# Side-chain choices in a minibinder against a bacterial globin

The starting design is an 82-residue helical minibinder, modelled with its third helix lying against a globin from Gammaproteobacteria. All structures and binding effects here are computed estimates, and none has been tested at the bench.

Target sequence: MSDAYAGVQASYGRCTRKKGFITRFYELLLDSDPRMEPMFSHTDWTKQNKALRRGISIALTYAGGSKIVERSLKEMADVHSRKGHAPVKPELYGYWRQSLLQAVREHDDRLTPELENKWAEALKKTTDFFVERY

Starting design: SEAIARFLIKTYKFVKDYYLGIKFYSKYLKYSGIVVKAIKKLLKYAKLSEDNKSKLYGAINEAQMYKEIFEEHPEYFKQDNQ

Modelled complex:
Amino acid sequence: MSDAYAGVQASYGRCTRKKGFITRFYELLLDSDPRMEPMFSHTDWTKQNKALRRGISIALTYAGGSKIVERSLKEMADVHSRKGHAPVKPELYGYWRQSLLQAVREHDDRLTPELENKWAEALKKTTDFFVERY
Amino acid sequence: SEAIARFLIKTYKFVKDYYLGIKFYSKYLKYSGIVVKAIKKLLKYAKLSEDNKSKLYGAINEAQMYKEIFEEHPEYFKQDNQ
């Protein structure tokens, strides 16, 4: 199995070692579009932070081809679909990717353009998975 | 201690590539858990380069994700009925 995303996993490891990575992502996300803040008005932030951390790991691992995480991703896609419990309009995923990439830039002092492109590719695969199942 | 870090990085990569590759998920979970325990001990007691620390934390994050998925959805891991 090719480990094309090993560098991104290490980058994520560097990000999670710095305090404030997850908090900064949400700051960026909530500022990215006025539709974001209402989506989080009743959020249990302890649970949401844990879900994001797992969601990022799933996205990076999905890009590497894991069928196990694809099943988890499909469940998440159903939740965010048109008829799901927490629908997310497809046009909002770009803000999610941009906000996460910016948090990565701020929290990985070894990020290279090549590594950033790999991050963007992995995140795009995941959000495309969700868009396809909206 | 850098040599030990490189060994654990390589060991985790082998466990992941081999056992996930053959869909023997219970072996992946077992052996990645053992390797992660060793990784956490090394990170607690050794001074390591940032490069090796980054890779070790990457392994911890990935193994933790699979463990959490297994705890919530053990049926996903039934493929390793050998």

Early in helix 3, binder E50, K53, S54, Y57 and N61 face the target helix that includes A10 through R17. Further along, binder M65 rests against target S57, I58, T61 and V69, and binder E72 pairs with target R54. The binder's Y25, Y66 and F77 gather around target I68, while its H73 and Y76 reach target E75 and R71, respectively.

Each step mutates the current lead, meaning the best design so far, and is judged against it. Mutations carry forward only when they improve on that lead.

## 1. K53Q

K53Q is predicted to be harmless, with no real gain, so the starting design remains the current lead. The lysine on helix 3 lies against target R17, putting like charges close together. Glutamine keeps the packing and offers R17 a hydrogen bond instead. That looks attractive locally, but binder Y76 also loses its backbone hydrogen bond to target R71, which may offset any benefit.

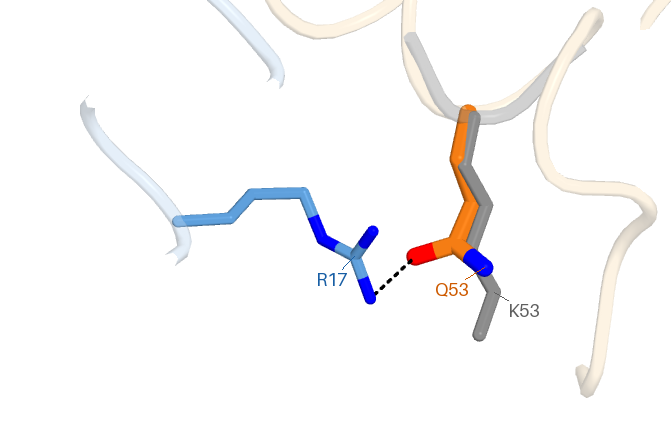
K53Q beside target R17, with the old side chain in gray, the new one in orange and the target in blue. The close-ups each come from a single predicted structure, whose polar contacts are dashed; the discussion ignores those that don't recur across predictions.

## 2. Y76F

Y76F is also predicted to be neutral and is not kept. Phenylalanine is tyrosine without the hydroxyl, and the ring at this helix 4 position still leans on target R71, although the backbone hydrogen bond to that residue disappears. Neither the hydroxyl nor that bond seems to contribute much.

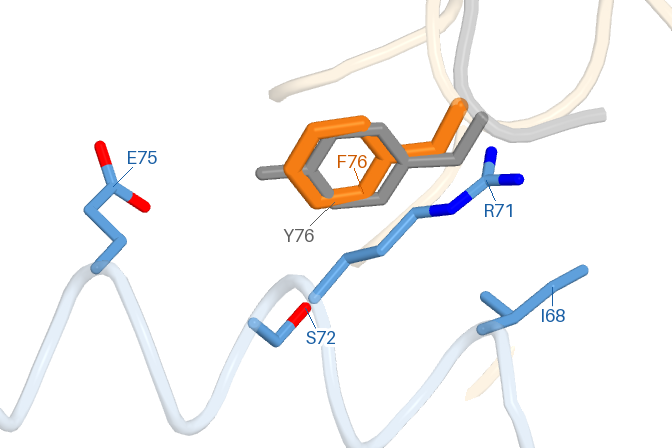
Y76F with target I68, R71, S72 and E75.

## 3. E75D

The binder mutation E75D is predicted to be helpful and gives a new lead. The glutamate on helix 4 only grazes target R71, whereas aspartate forms a salt bridge with it. Since the charge is the same, the shorter side chain probably positions its carboxylate better.

Other contacts shift too, and may share in the gain. Binder L20 and F70 now meet target I68, and binder I69 meets target V69. In exchange, binder Y66 loses its hydrogen bond to target S66, and binder Y76 lets go of target R71.

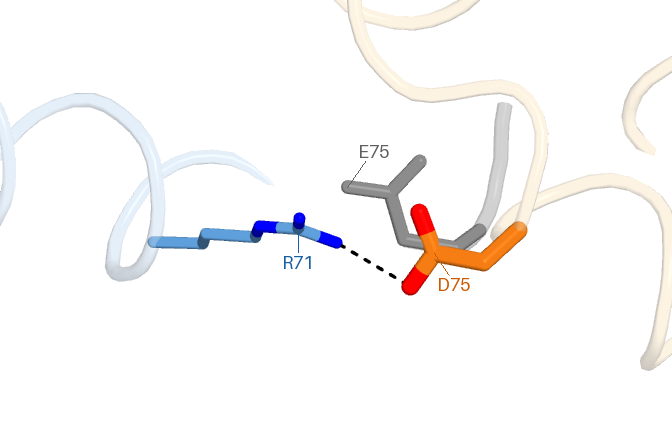
Binder E75D next to target R71.

## 4. N61I

N61I is predicted to be harmful, so asparagine stays. Either side chain, in the middle of helix 3, can rest against target Y12, but only asparagine can hydrogen bond to target T16. The nonpolar contacts just gained by binder L20, I69 and F70 also vanish. A greasier side chain appears to be poor compensation for abandoning a polar partner.

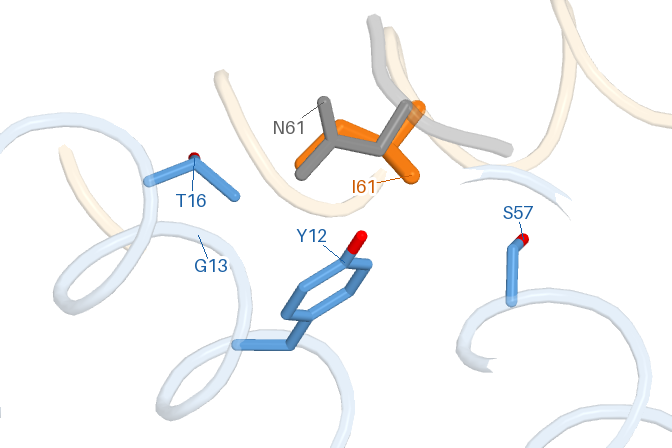
N61I among target Y12, G13, T16 and S57.

## 5. K53A

Back at binder position 53, K53A is predicted to help and joins the current lead. Alanine takes away the positive charge beside target R17 and makes only glancing contact itself. Relief of repulsion is unlikely to be the whole explanation, because glutamine removes the same charge without a gain. Alanine's small size and strong helix preference may matter, though the two substitutions are tested in different leads.

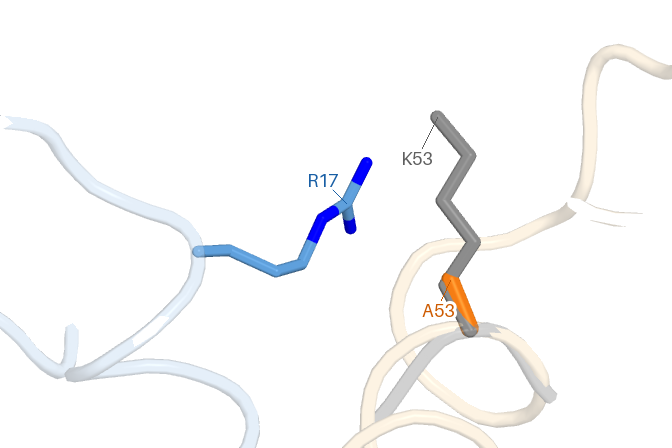
K53A alongside target R17.

## 6. M65S+H73K

Together, M65S+H73K are predicted to be very harmful, and both are dropped. The variant cannot be placed on the target with confidence, so only the old contacts are informative. Binder M65, on helix 3, spans target S57, I58, T61 and V69, a surface that serine is probably too small and polar to cover. Binder H73, in the following loop, lies against target R71 and hydrogen bonds to target R71 and E75. Lysine would put a positive charge near that arginine. Either mutation, or both, could be responsible.

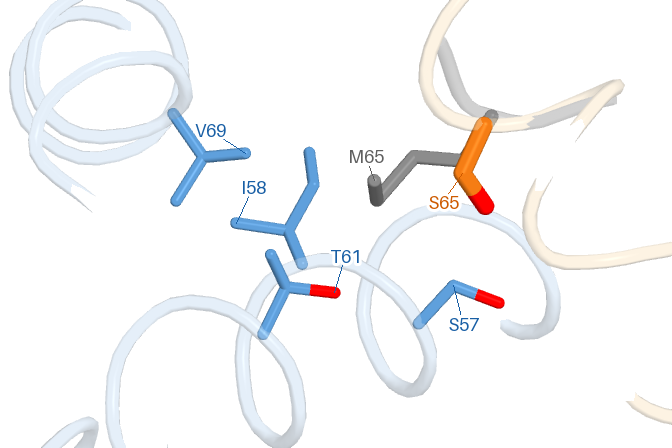
M65S, with the variant overlaid on the earlier design's pose, near target S57, I58, T61 and V69.

## 7. S54D

The prediction for S54D is strongly harmful, leaving the lead unchanged. Serine on helix 3 fits against target A10 and R14 and hydrogen bonds to R14. Aspartate gains salt bridges to target R14, R17 and R110, but loses the A10 contact. Further away, binder L20 leaves target I68, and binder I69 leaves target I58 and V69. Accommodating the larger, charged group may shift the binder at the expense of its nonpolar packing.

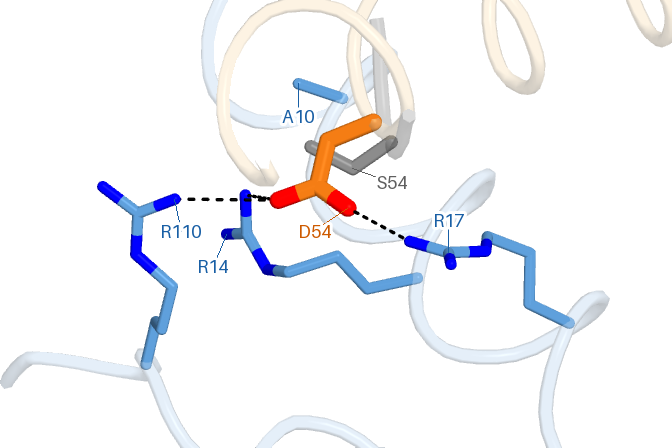
S54D with target A10, R14, R17 and R110.

## 8. Y25T

Y25T is predicted to do substantial harm and is discarded. Tyrosine reaches from helix 2 to target I68, while the much shorter threonine finds no lasting partner. Binder I69 also loses target I58, V69 and S72, and new contacts from binder Y66 and Y76 do not make up the difference. The ring plausibly both covers target I68 and supports the surrounding interface.

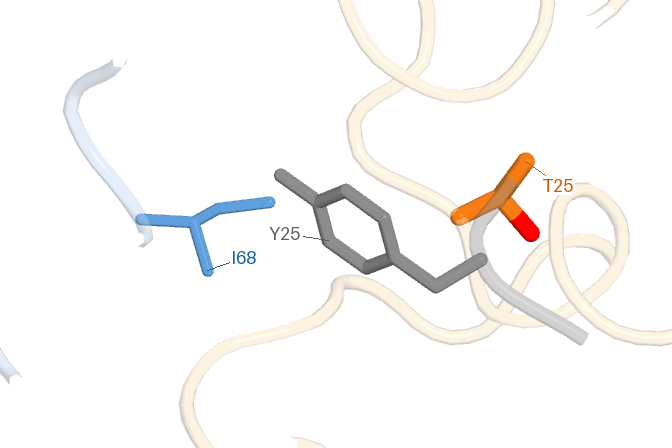
Y25T and target I68.

## 9. L20M

L20M is predicted to be very harmful as well, so leucine is retained. Both residues touch target I68 from helix 1, and that contact alone does not explain the result. Nearby, binder I69 loses target V69 and S72, and binder F70 loses target I68, although binder Y66 and Y76 gain contacts. Branched leucine may hold this cluster in shape better than flexible methionine.

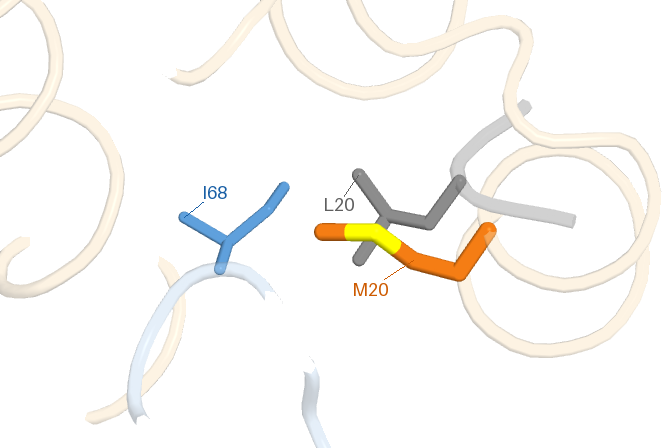
L20M beside target I68.

## 10. I69Y

For I69Y, the predicted effect is severely harmful, and the current lead stands. Isoleucine on helix 3 nestles against target I58, V69 and S72. Tyrosine keeps S72 but trades the others for target I68, touching it and hydrogen bonding to its backbone. Binder H73 also loses its hydrogen bond to target R71. The site seems to suit a compact aliphatic group better than a long, flat ring.

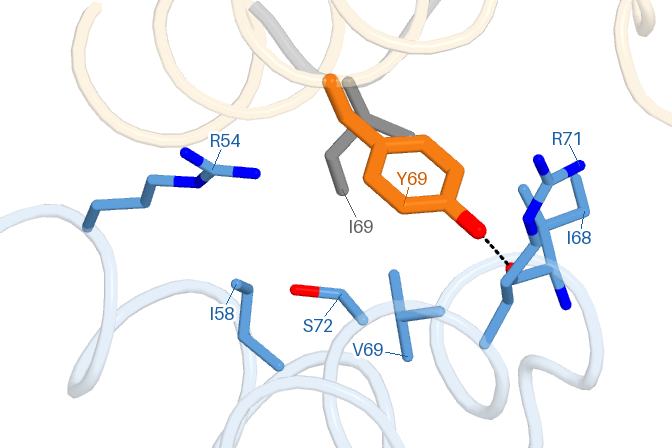
I69Y among target R54, I58, I68, V69, R71 and S72.

## 11. E50D

E50D is predicted to be highly harmful and is not carried forward. Glutamate, early in helix 3, forms a salt bridge with target R17 and lies against target R110. Aspartate keeps the bridge and adds a backbone hydrogen bond with R17, but gives up R110 and sits near the negatively charged target D109. Binder L20, S54 and I69 lose contacts too. Repulsion and shorter reach probably both contribute. Compare step 3, where the same substitution has the opposite effect in different surroundings.

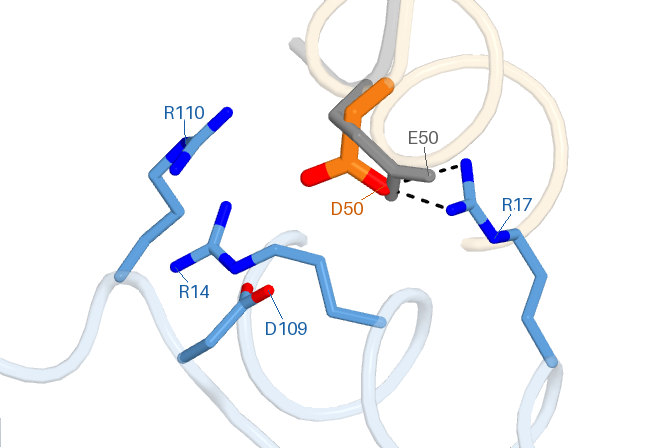
E50D with target R14, R17, D109 and R110.

## 12. Y66N

Y66N is predicted to be harmful by a wide margin, so tyrosine remains. Its ring extends from helix 3 onto target I68, which asparagine hardly reaches. Binder I69 also comes away from target V69 and S72, and the distant salt bridge between binder E50 and target R17 breaks. This suggests that the ring helps seat the whole helix.

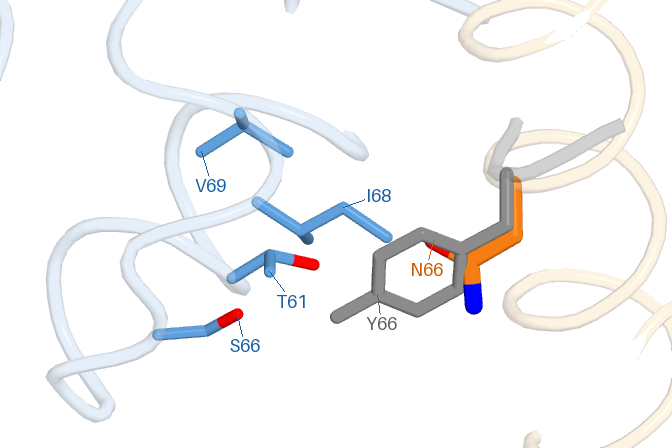
Y66N near target T61, S66, I68 and V69.

## 13. Y57S

Y57S is predicted to be helpful, and the variant becomes the current lead. Despite its size, serine maintains this helix 3 position's packing against target G13 and R17, and binder A53 now settles onto R17 too. Target G13 has no side chain, so a small residue opposite it may let the helices fit together more closely.

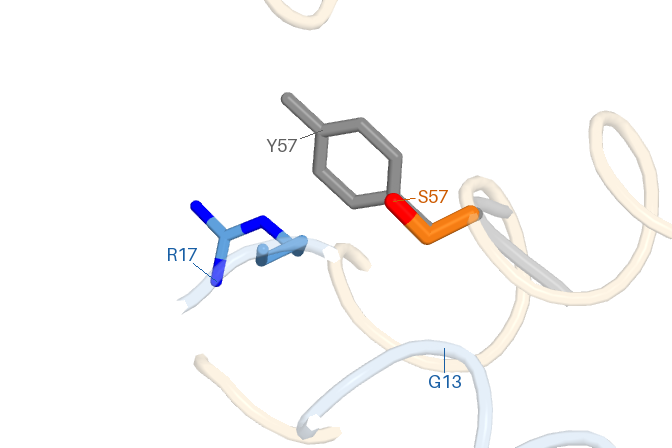
Y57S opposite target G13 and R17.

## 14. E72A

E72A is predicted to be harmless but no improvement, and is not adopted. Alanine removes the salt bridge from the end of helix 3 to target R54. However, binder E68, a helical turn earlier, picks up both packing and a salt bridge with that arginine. The neighbouring acid probably compensates, so this step does not show that target R54 can be ignored.

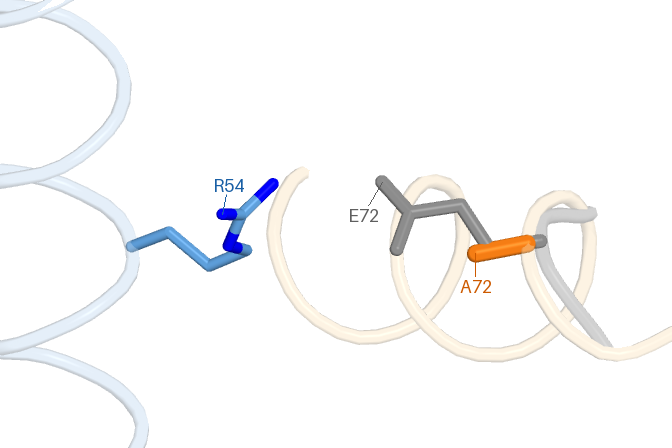
E72A beside target R54.

## 15. K16R+S54G

The pair K16R+S54G is predicted to be helpful, and both mutations enter the lead. Binder position 16, on helix 1, has no persistent target contact as either lysine or arginine. At binder position 54, glycine gives up serine's packing and hydrogen bond with target R14 and just brushes target A10, G13, R14 and R17. Binder E68 also gains contact with target R54. A closer fit between the helices is a plausible reason, but neither mutation is tested alone, so the credit cannot be assigned.

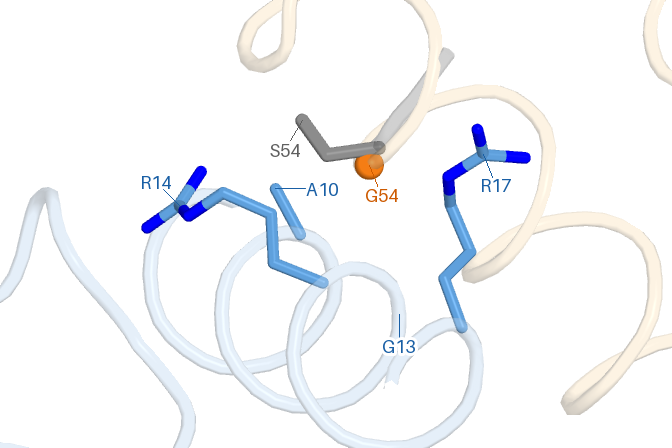
S54G facing target A10, G13, R14 and R17.

## 16. Y66F

Y66F comes out as neutral in the prediction, and the current lead keeps its tyrosine. Phenylalanine preserves the packing against target I68. Read alongside Y66N, this suggests that the ring is what matters and the hydroxyl is dispensable.

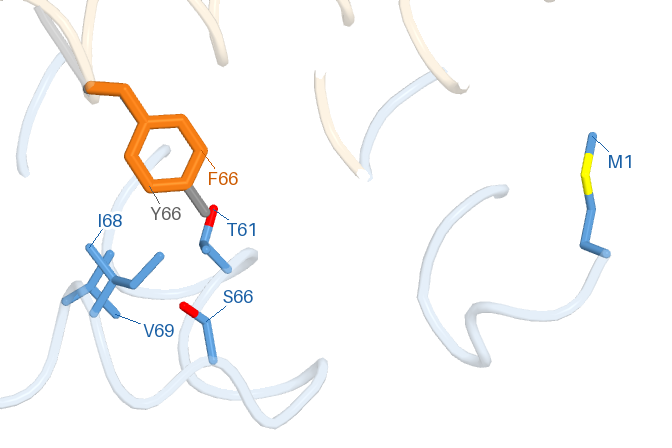
Y66F with target M1, T61, S66, I68 and V69.

## 17. G54K

G54K is predicted to be very harmful and is rejected. No reliable bound arrangement emerges, so the lysine's contacts are unknown. Glycine sits close to target A10, G13, R14 and R17, where a long, positive side chain would probably be both crowded and repelled. Since negatively charged aspartate also fares badly here, size is the simplest shared explanation.

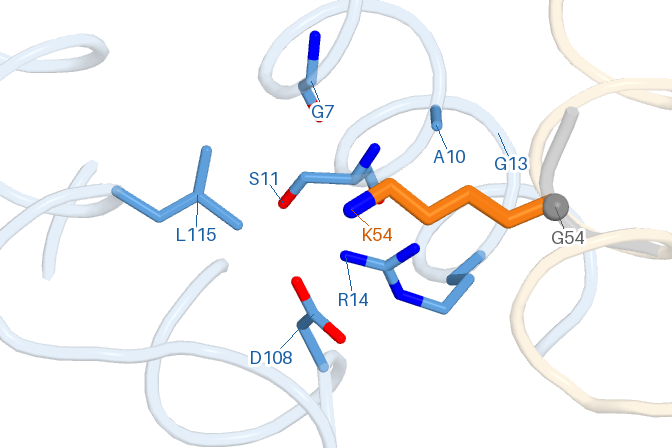
G54K, with the variant overlaid on the earlier design's pose, near target G7, A10, S11, G13, R14, D108 and L115.

## The best design and what the target wants

The best design carries K16R+K53A+S54G+Y57S+E75D. It is predicted to be far better than the start, and its interface is modelled with confidence.

Final sequence: SEAIARFLIKTYKFVRDYYLGIKFYSKYLKYSGIVVKAIKKLLKYAKLSEDNAGKLSGAINEAQMYKEIFEEHPDYFKQDNQ

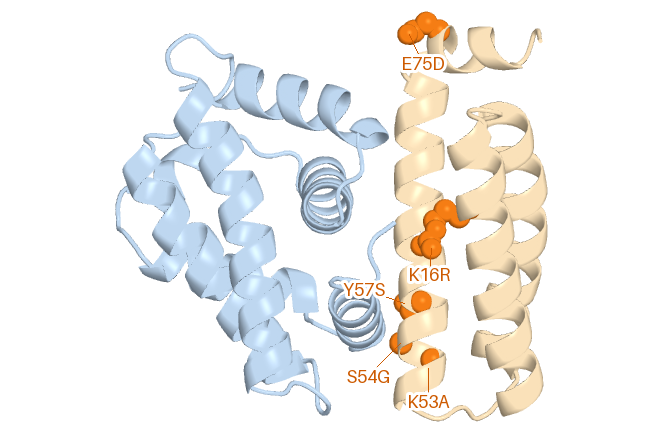
The whole final complex, with the target in pale blue, the binder in pale orange and side chains that differ from the start as orange spheres.

The predictions favor a closely fitted nonpolar cluster, with binder L20, Y25, Y66 and F70 around target I68, and binder M65 and I69 over target I58 and V69. Shape matters within it: the binder does best with leucine at 20, tyrosine at 25, an aromatic ring at 66 and isoleucine at 69. Binder M65 and H73 are worth preserving, although they are only tested together.

Along the target helix around G13, the predictions favor small binder residues, namely alanine at 53, glycine or serine at 54 and serine at 57, with binder N61 supplying a hydrogen bond to target T16. The target's arginines call for acids of suitable reach: binder E50 for target R17, binder D75 for target R71, and binder E68 or E72 for target R54.

On the binder, avoid large or charged residues at 54, a nonpolar replacement at 61, a shorter acid at 50, and small polar substitutes for the rings at 25 and 66. In these models, extra salt bridges or hydrogen bonds do not rescue a variant that disturbs the packing around target I68 and V69.